Designing a minibinder for a clostridial helix-turn-helix protein

The starting design is an 89-residue minibinder that lays its strands and loops against a helix-turn-helix domain protein from Clostridium. All structures and outcomes here are computed, so every effect on binding is a prediction rather than a measurement.

Target sequence: MNKTATFIEVFETIETGSSAVYEDLPENTFAEKIFKLRMLHGLTQRQFAARCGIGYSSVCKYELGYTPSSYNLEKIIDALNLDINYFD

Starting binder sequence: SMRYIPVEVGGREIPVLLTVASEEDAKKFAELMKEVIEKYDVDLLRLVKAGDRFFYSAYAKDKDDELVEVAISDSIRKLIEKVRKLFEQ

Folding the sequences together gives this model.
């Protein structure tokens, strides 16, 4: 069975009620903030990357704790209409 | 803070990425995922504690060898079912 095709079709957000359940997610680090933002918007990692105009592999790495470029930080801030100091 | 805990399950060592959750929670989660880990190519688990809730994630490598989130749930039972659907389609 082809793993690649099934990954595209399987991503789902949490099936419980409102997005309010995600408000309690920690946001102390960049990785935590990105994960929380994605969950609050109800997006897969691929959808989040498309929404922000950044690479899919970048989103995957950021959520695993990698340091972002300032270029991608600016794109995320602009795409999601965040305060300029949101990731400080 | 985020940290990785190696957990031996099903003859494999699986990294569990923790956010706020304890090492004990990571071991319990990995043990409950044993059948999934033994049967499928799951490469990493993630456990996030948010208040009194847990969010559980499974990661696998895609065709480009990137670790990607293939399933997430606030229920380990539902996480297992999502992983099964992914690998058995």
């Amino acid at each position: 069975m082809n793993k690649t095709a099934t990954f595209i079709e399987v991503f789902e957000t949490i099936e419980t009620g409102s997005s309010a359940v995600y408000e309690d997610l920690p946001e102390n680090t960049f990785a935590e903030k990105i994960f929380k933002l994605r969950m609050l918007h109800g997006l897969t990692q691929r959808q989040f990357a498309a929404r922000c105009g950044i690479g899919y592999s970048s989103v995957c790495k950021y959520e695993l704790g990698y340091t972002p470029s300032s270029y991608n930080l600016e794109k995320i801030i602009d795409a999601l209409n965040l305060d300029i100091n949101y990731f400080d | 803070s985020m940290r990785y805990i190696p957990v031996e399950v099903g003859g494999r060592e699986i990294p569990v990425l923790l956010t706020v959750a304890s090492e004990e929670d990571a071991k319990k989660f990995a043990e409950l995922m044993k059948e999934v880990i033994e049967k499928y190519d799951v490469d990493l688990l993630r456990l996030v504690k948010a208040g009194d809730r847990f969010f559980y994630s499974a990661y696998a490598k895609d065709k480009d060898d990137e670790l990607v989130e293939v399933a997430i749930s606030d229920s380990i039972r539902k996480l297992i079912e999502k992983v099964r659907k992914l690998f058995e389609q």

The binder's M2, L17, Y59 and L67 gather around target L64. Its T19, V20, V48, A50, R53 and F55 cover the target's stretch from V21 to P26, while its R46 and I72 rest on target F35. A binder loop carrying E66, V68 and E69 runs past the target's Y56, S57, C60 and R38, and the binder's second helix reaches toward the target's N-terminal end. Each round edits the template, meaning the best design so far, and is judged against it.

1. What is the expected binding outcome of R46->E? Probably diminished binding. In the binder's third strand, R46 lies against target F35, whereas the shorter glutamate finds no steady partner. Binder L17 also loses touch with target L64. Placing a negative charge near target E63 may be part of the cost. The edit is dropped.

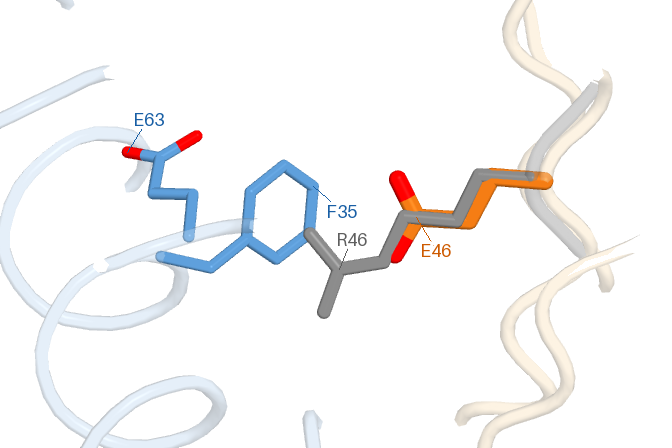
R46->E is shown with the old side chain in gray, the new one in orange, and target F35 and E63 in blue. The close-ups each come from a single predicted structure, whose polar contacts are dashed; a bond that most other predictions lack is treated as absent in the text.

2. Do L17->M and E69->R do anything to binding at all? Yes, they are predicted to weaken it greatly, and the binder has no reliable placement. In the template, L17 in the second strand touches target L64, while loop residue E69 forms a salt bridge with target R38 and a backbone hydrogen bond to target Q45. Arginine would set one positive charge against another, a plausible cause, though this round cannot separate the edits. Neither is kept.

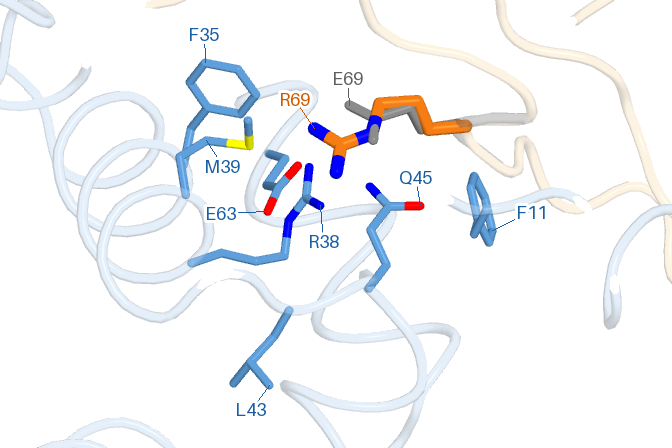
E69->R, laid onto the template's pose, is shown with target residues including R38, Q45 and E63.

3. How is V68->P expected to compare with the template? Binding is likely improved. The loop valine sits against target Y56 and C60, while proline only grazes those residues and Q45. Elsewhere, binder E66 gains a hydrogen bond to target S57 and binder K82 a salt bridge to target E15, although binder F87 leaves target K3. Proline restricts the backbone, so it may hold this loop in a shape that suits its neighbors. P68 joins the template.

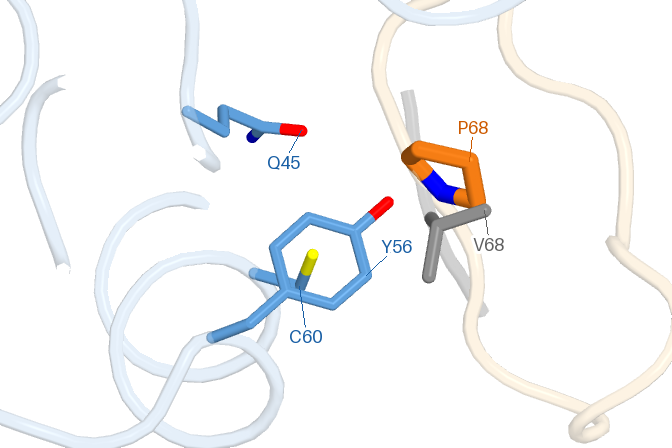
V68->P is shown beside target Q45, Y56 and C60.

4. What is the predicted outcome of L18->I? Probably unchanged binding. Neither leucine nor isoleucine at this second-strand position makes steady contact with the target, and the swap preserves size and hydrophobic character. The template keeps L18.

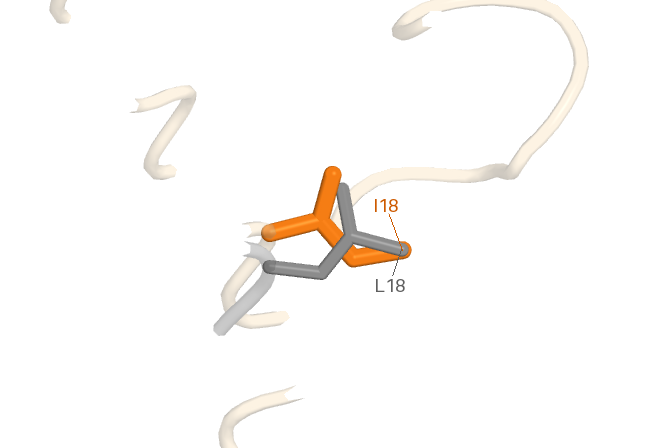
L18->I is shown, with no target residue close enough to draw.

5. Does M2->E do anything to binding? Not really, it is predicted to be neutral. Near the binder's N terminus, methionine touches target A31 and L64. In a shifted pose, glutamate hydrogen-bonds to target T29 and lies against A31 and G65, but also approaches the like charge of target E32. The new polar contact may roughly offset the repulsion and the lost L64 contact. M2 stays.

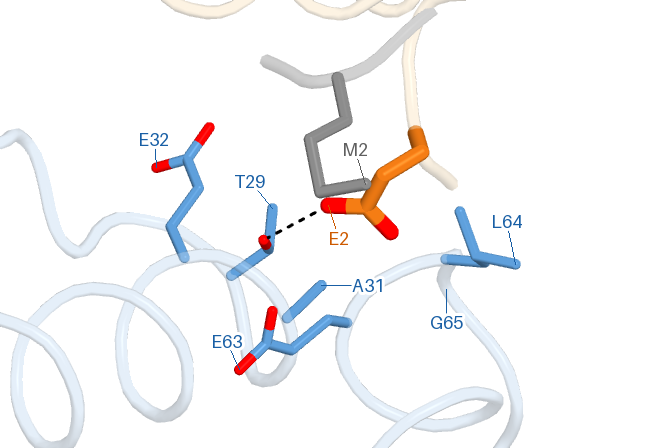
M2->E is shown with target residues including T29, A31, E32, L64 and G65.

6. Where are L67->N and A71->V expected to leave binding relative to the template? Likely much impaired, with no dependable bound arrangement. Binder L67 is a loop residue in the hydrophobic group around target L64, a setting that should suit polar asparagine poorly. A71, in the fifth strand, has no steady target contact, but a bulkier valine could disturb the binder's own packing. Either edit could be responsible, and both are discarded.

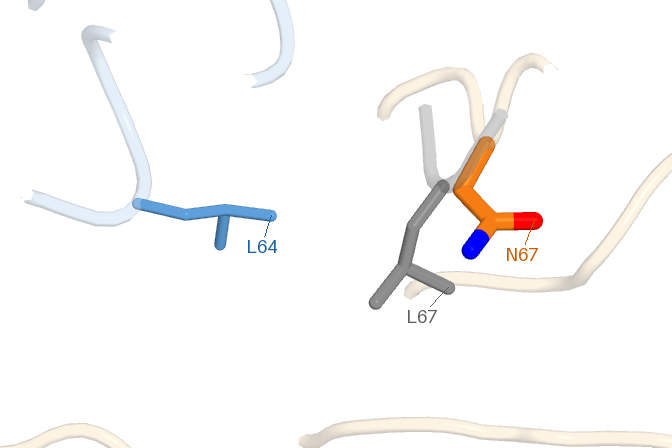
L67->N, laid onto the template's pose, is shown near target L64.

7. What binding outcome is expected from L17->Y with L44->M? Probably diminished binding. Methionine preserves the contact that binder L44 makes with target L64 from the third strand, but tyrosine loses the one made by L17. Binder Y59 also leaves L64, and hydrogen bonds disappear from binder Y4 to the L64 backbone and from binder E66 to target S57. An aromatic ring may fit this crowded patch badly, though its effect is not isolated here. The template is unchanged.

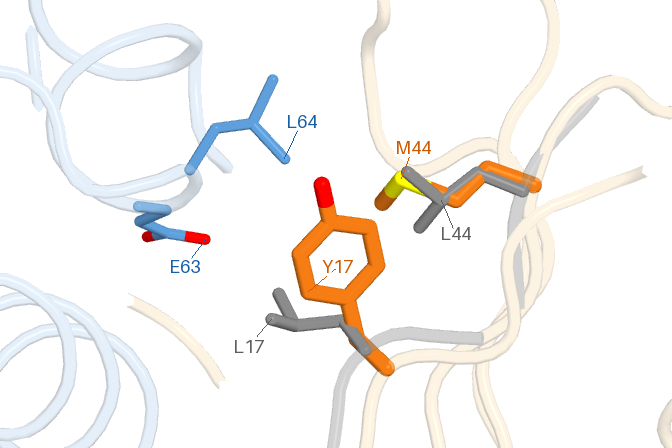
L44->M and L17->Y are shown beside target E63 and L64.

8. Does E69->W make any difference to binding? Yes, it is predicted to weaken it sharply, leaving no trustworthy pose. Tryptophan is bulky and uncharged, so it cannot reproduce the glutamate's salt bridge to target R38. As the only edit, it shows that a change at binder position 69 is enough to upset the modeled complex. Glutamate's charge and fit appear to outweigh the drawback of lying near target E63. E69 is retained.

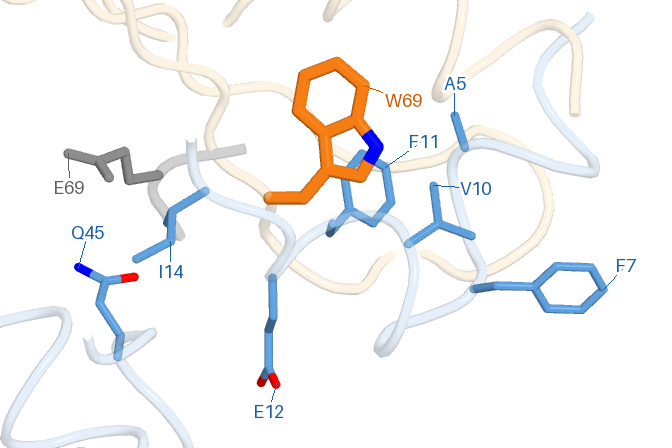
E69->W, laid onto the template's pose, is shown with target residues including F7, F11, I14 and Q45.

9. How should R46->M with Q89->K compare with the template? Binding is likely impaired. Methionine still rests on target F35, as arginine does, though the pose shifts. At the binder's C terminus, Q89 only brushes target T4, and lysine has no steady contact. These small differences do not explain the decline, but preserving the F35 contact is evidently no guarantee of an equal result. Both edits are set aside.

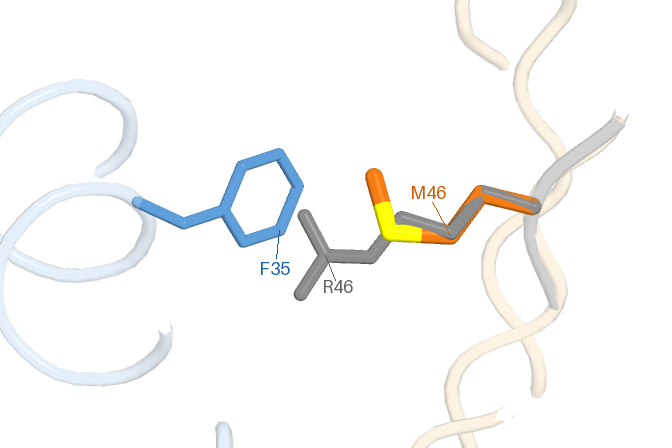
R46->M is shown beside target F35, with the old binder laid onto the new pose.

10. What is the expected outcome of G51->N together with E69->V? Probably greatly diminished binding, and the binder's position becomes uncertain. Valine has no charge to offer target R38 in place of the binder's glutamate. G51 sits in a binder loop that skims target D24, where glycine's flexibility could also matter. The result agrees with a need for E69, without excluding harm from asparagine. Neither edit goes forward.

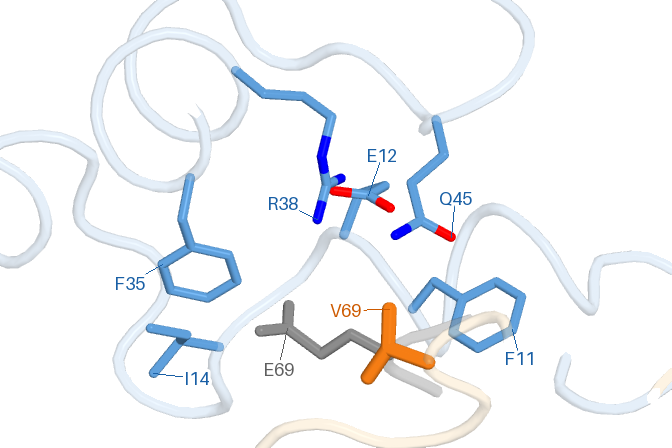
E69->V is shown with target residues including F35, R38 and Q45.

11. Does L17->F affect binding at all? Yes, it is predicted to weaken it. Leucine nestles against target L64, while phenylalanine hardly reaches it. Binder R46 gains a hydrogen bond to the backbone of target E63, but the bonds from binder Y4 to target L64 and binder E66 to target S57 vanish, as they do in round 7. This suggests that a rigid ring at position 17 unsettles the surrounding fit. L17 remains.

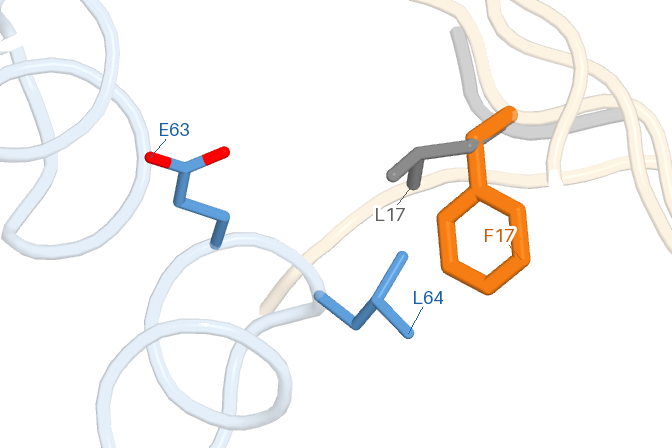
L17->F is shown beside target E63 and L64.

12. How are D41->P and E66->I expected to fare against the template? Binding is likely improved. Binder E66 touches and hydrogen-bonds to target S57. Isoleucine gives up that bond but spreads its contact over target Y56, S57 and C60, whose ring and sulfur make good partners for a nonpolar side chain. In another binder loop, proline loses the faint contact of D41 with target N2. The pose shifts, and binder L17 parts from target L64. Broader packing by I66 is a plausible explanation, but P41 could contribute by stiffening its loop. Both enter the template.

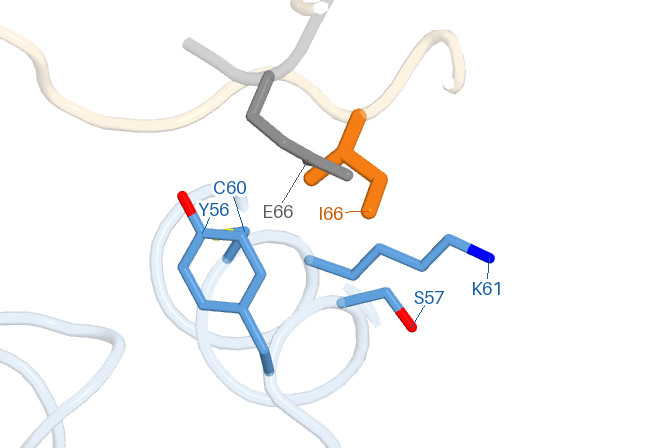
E66->I is shown with target Y56, S57, C60 and K61.

13. What is the predicted binding outcome of A50->R with E69->I? Probably a large loss, with no convincing placement on the target. The small A50, in the binder's third strand, sits against target D24 and L25, where arginine may lack room despite the nearby negative charge. Isoleucine removes the binder's salt bridge to target R38. Since every tested replacement of E69 accompanies a large loss, this round says little about arginine itself. Both edits are dropped.

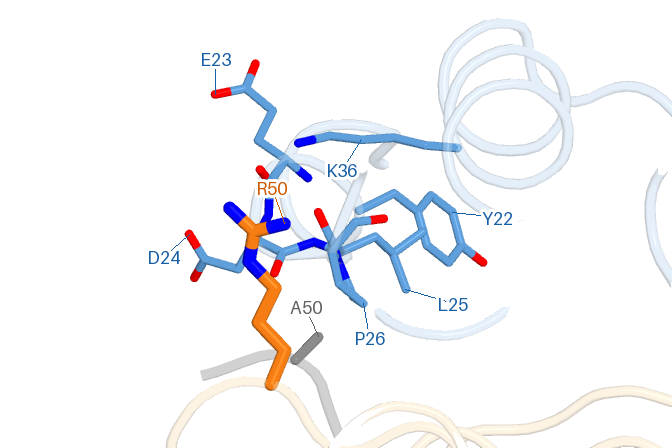
A50->R, laid onto the template's pose, is shown with target residues including D24, L25 and P26.

14. Do S73->Y and K82->N do anything to binding? Yes, they are predicted to weaken it considerably. Tyrosine reaches from the fifth strand to target E15, where serine has no steady contact. Position 82, in the second helix, has no steady partner in either this template or the variant. The pose shifts, bringing binder M2 against target E32 and taking binder I66 off target Y56. The larger tyrosine may push the binder out of place, but the contacts do not settle which edit is responsible. The template stands.

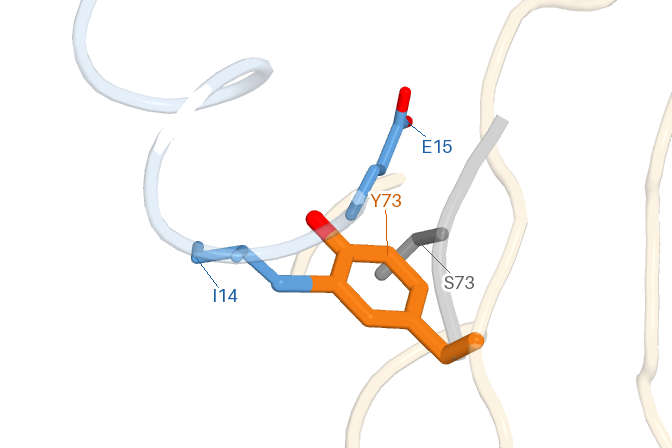
S73->Y is shown beside target I14 and E15.

15. How is F55->W with D74->E expected to compare with the template? Binding is likely impaired. From the fourth strand, phenylalanine touches target V21, Y22 and L25, whereas tryptophan holds V21 and Y22 but loses L25. Neither acidic residue at binder loop position 74 contacts the target steadily. The larger ring may fit this hydrophobic patch less well, although it is not tested alone. Neither edit is adopted.

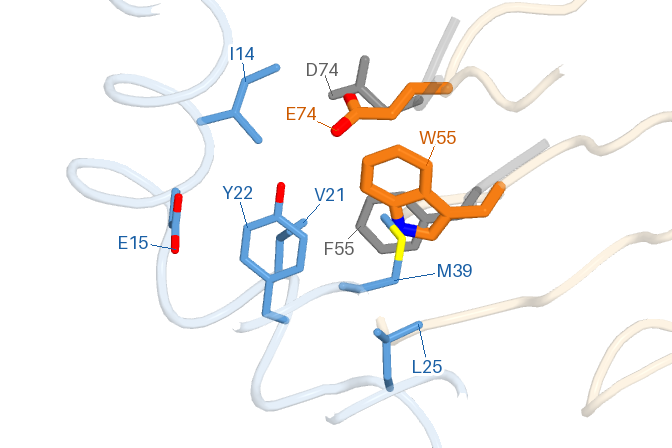
F55->W and D74->E are shown with target residues including V21, Y22 and L25.

16. What is the expected binding outcome of T19->S? Probably improved binding. In the second strand, threonine lies against target P26 and E32. Serine gives up P26 but stays against E32 and forms a hydrogen bond to it. The pose shifts, with binder M2 meeting target E32, and binder L17 and L44 regaining target L64. Removing a methyl group may let the hydroxyl find a better angle and the neighboring side chains settle in. S19 joins the template.

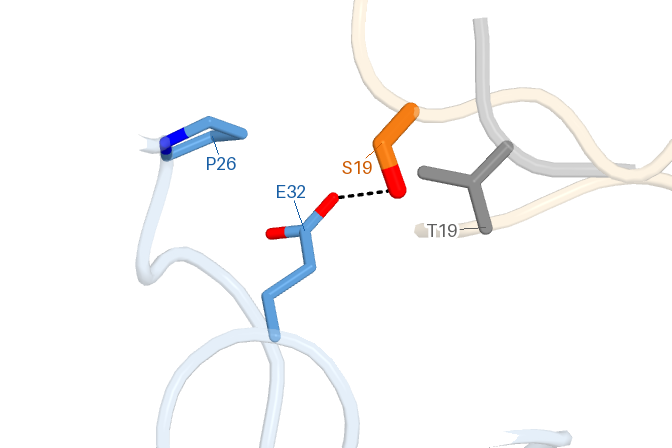
T19->S is shown beside target P26 and E32.

17. Does R46->H change binding at all? Not really, the prediction is neutral. Histidine makes no steady target contact, so the arginine's contact with target F35 seems dispensable in this template. Glutamate's poorer showing in round 1 may therefore owe more to its negative charge, though the templates differ. R46 stays.

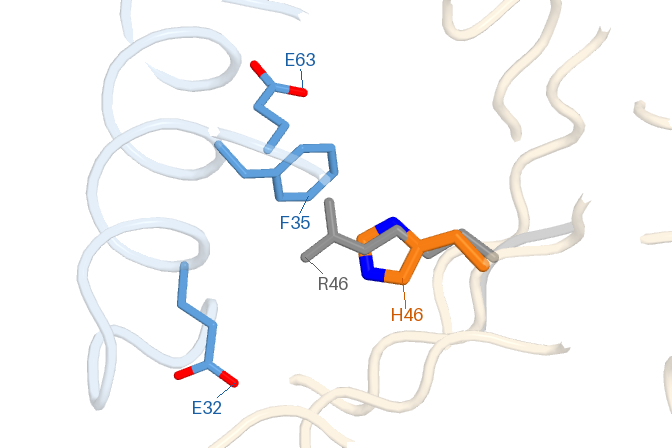
R46->H is shown with target E32, F35 and E63.

18. Where are I72->V and D74->F expected to leave binding relative to the template? Likely impaired. In the fifth strand, isoleucine covers target F35 and M39, while the shorter valine only grazes F35. Phenylalanine at 74 reaches target V21 and Y22, where aspartate has no steady contact. As the pose shifts, binder F55 picks up target F35 and M39, and binder M2 loses target L64. The new aromatic contacts may fail to repay the lost packing, but the two edits cannot be judged separately. Both are discarded.

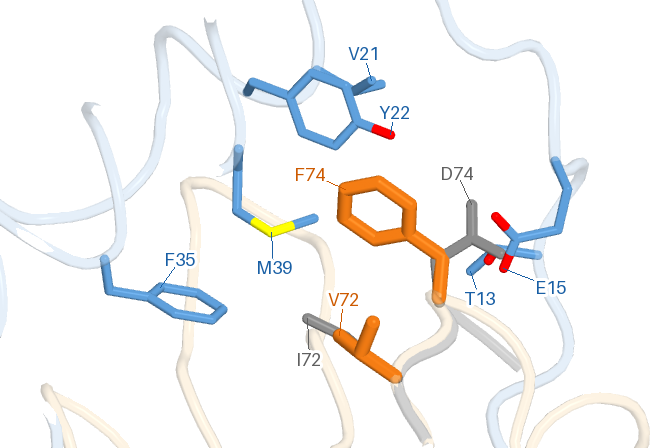
I72->V and D74->F are shown with target residues including V21, Y22, F35 and M39, with the old binder laid onto the new pose.

19. What outcome is expected from L18->I in the present template? Probably unchanged binding, as in round 4. Neither side chain has a steady target partner, and although binder M2 loses contact with target L64, the overall prediction hardly moves. L18 is kept.

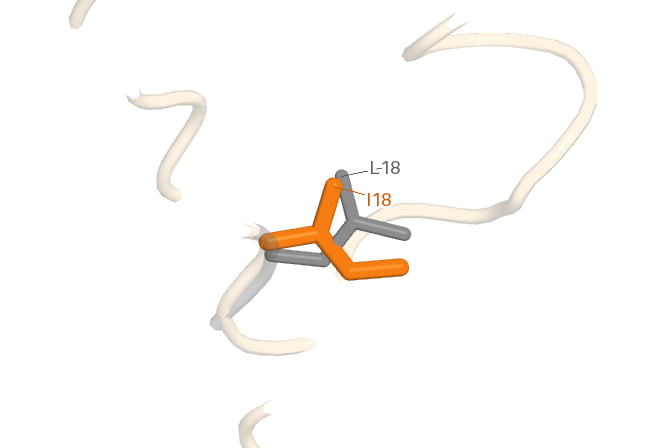
L18->I is shown, with no target residue near enough to include.

The best design overall is the template from round 16, carrying T19->S, D41->P, E66->I and V68->P. It is predicted to bind far better than the starting design, and its interface is modeled with confidence.

Final binder sequence: SMRYIPVEVGGREIPVLLSVASEEDAKKFAELMKEVIEKYPVDLLRLVKAGDRFFYSAYAKDKDDILPEVAISDSIRKLIEKVRKLFEQ

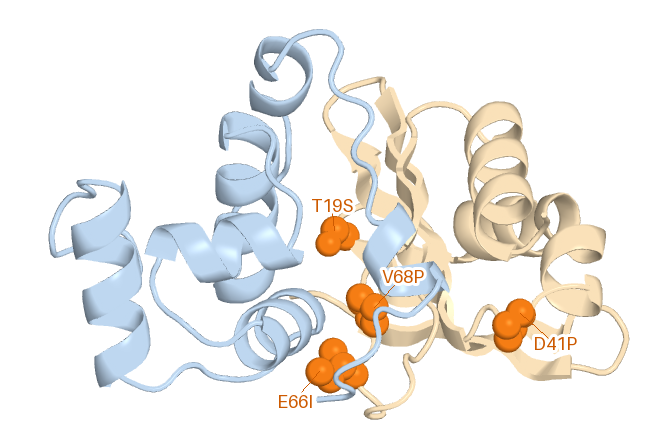
The whole final complex is shown with the target in pale blue, the binder in pale orange, and side chains that differ from the start as orange spheres.

For this target, the predictions favor keeping glutamate at binder position 69, paired with target R38 and bonded through the backbone to target Q45. In the same binder loop they favor proline at 68 and nonpolar isoleucine at 66, against target Y56, S57 and C60, although I66 is tested only together with P41. At position 19 they favor a small serine that can hydrogen-bond to target E32.

The rest of the modeled interface is largely hydrophobic. Binder M2, L17, L44, Y59 and L67 surround target L64, and binder I72 covers target F35 and M39. Binder F55 meets target Y22 and L25, with binder V20, V48 and A50 along target D24 to P26. Position 18 tolerates isoleucine, position 2 glutamate and position 46 histidine, all without predicted gain.

The predictions most clearly discourage replacing E69, putting an aromatic ring at 17 or placing glutamate at 46. On the weaker evidence of paired edits, they also argue against a polar residue at 67, a shorter one at 72, and added bulk at 50, 55 or 73.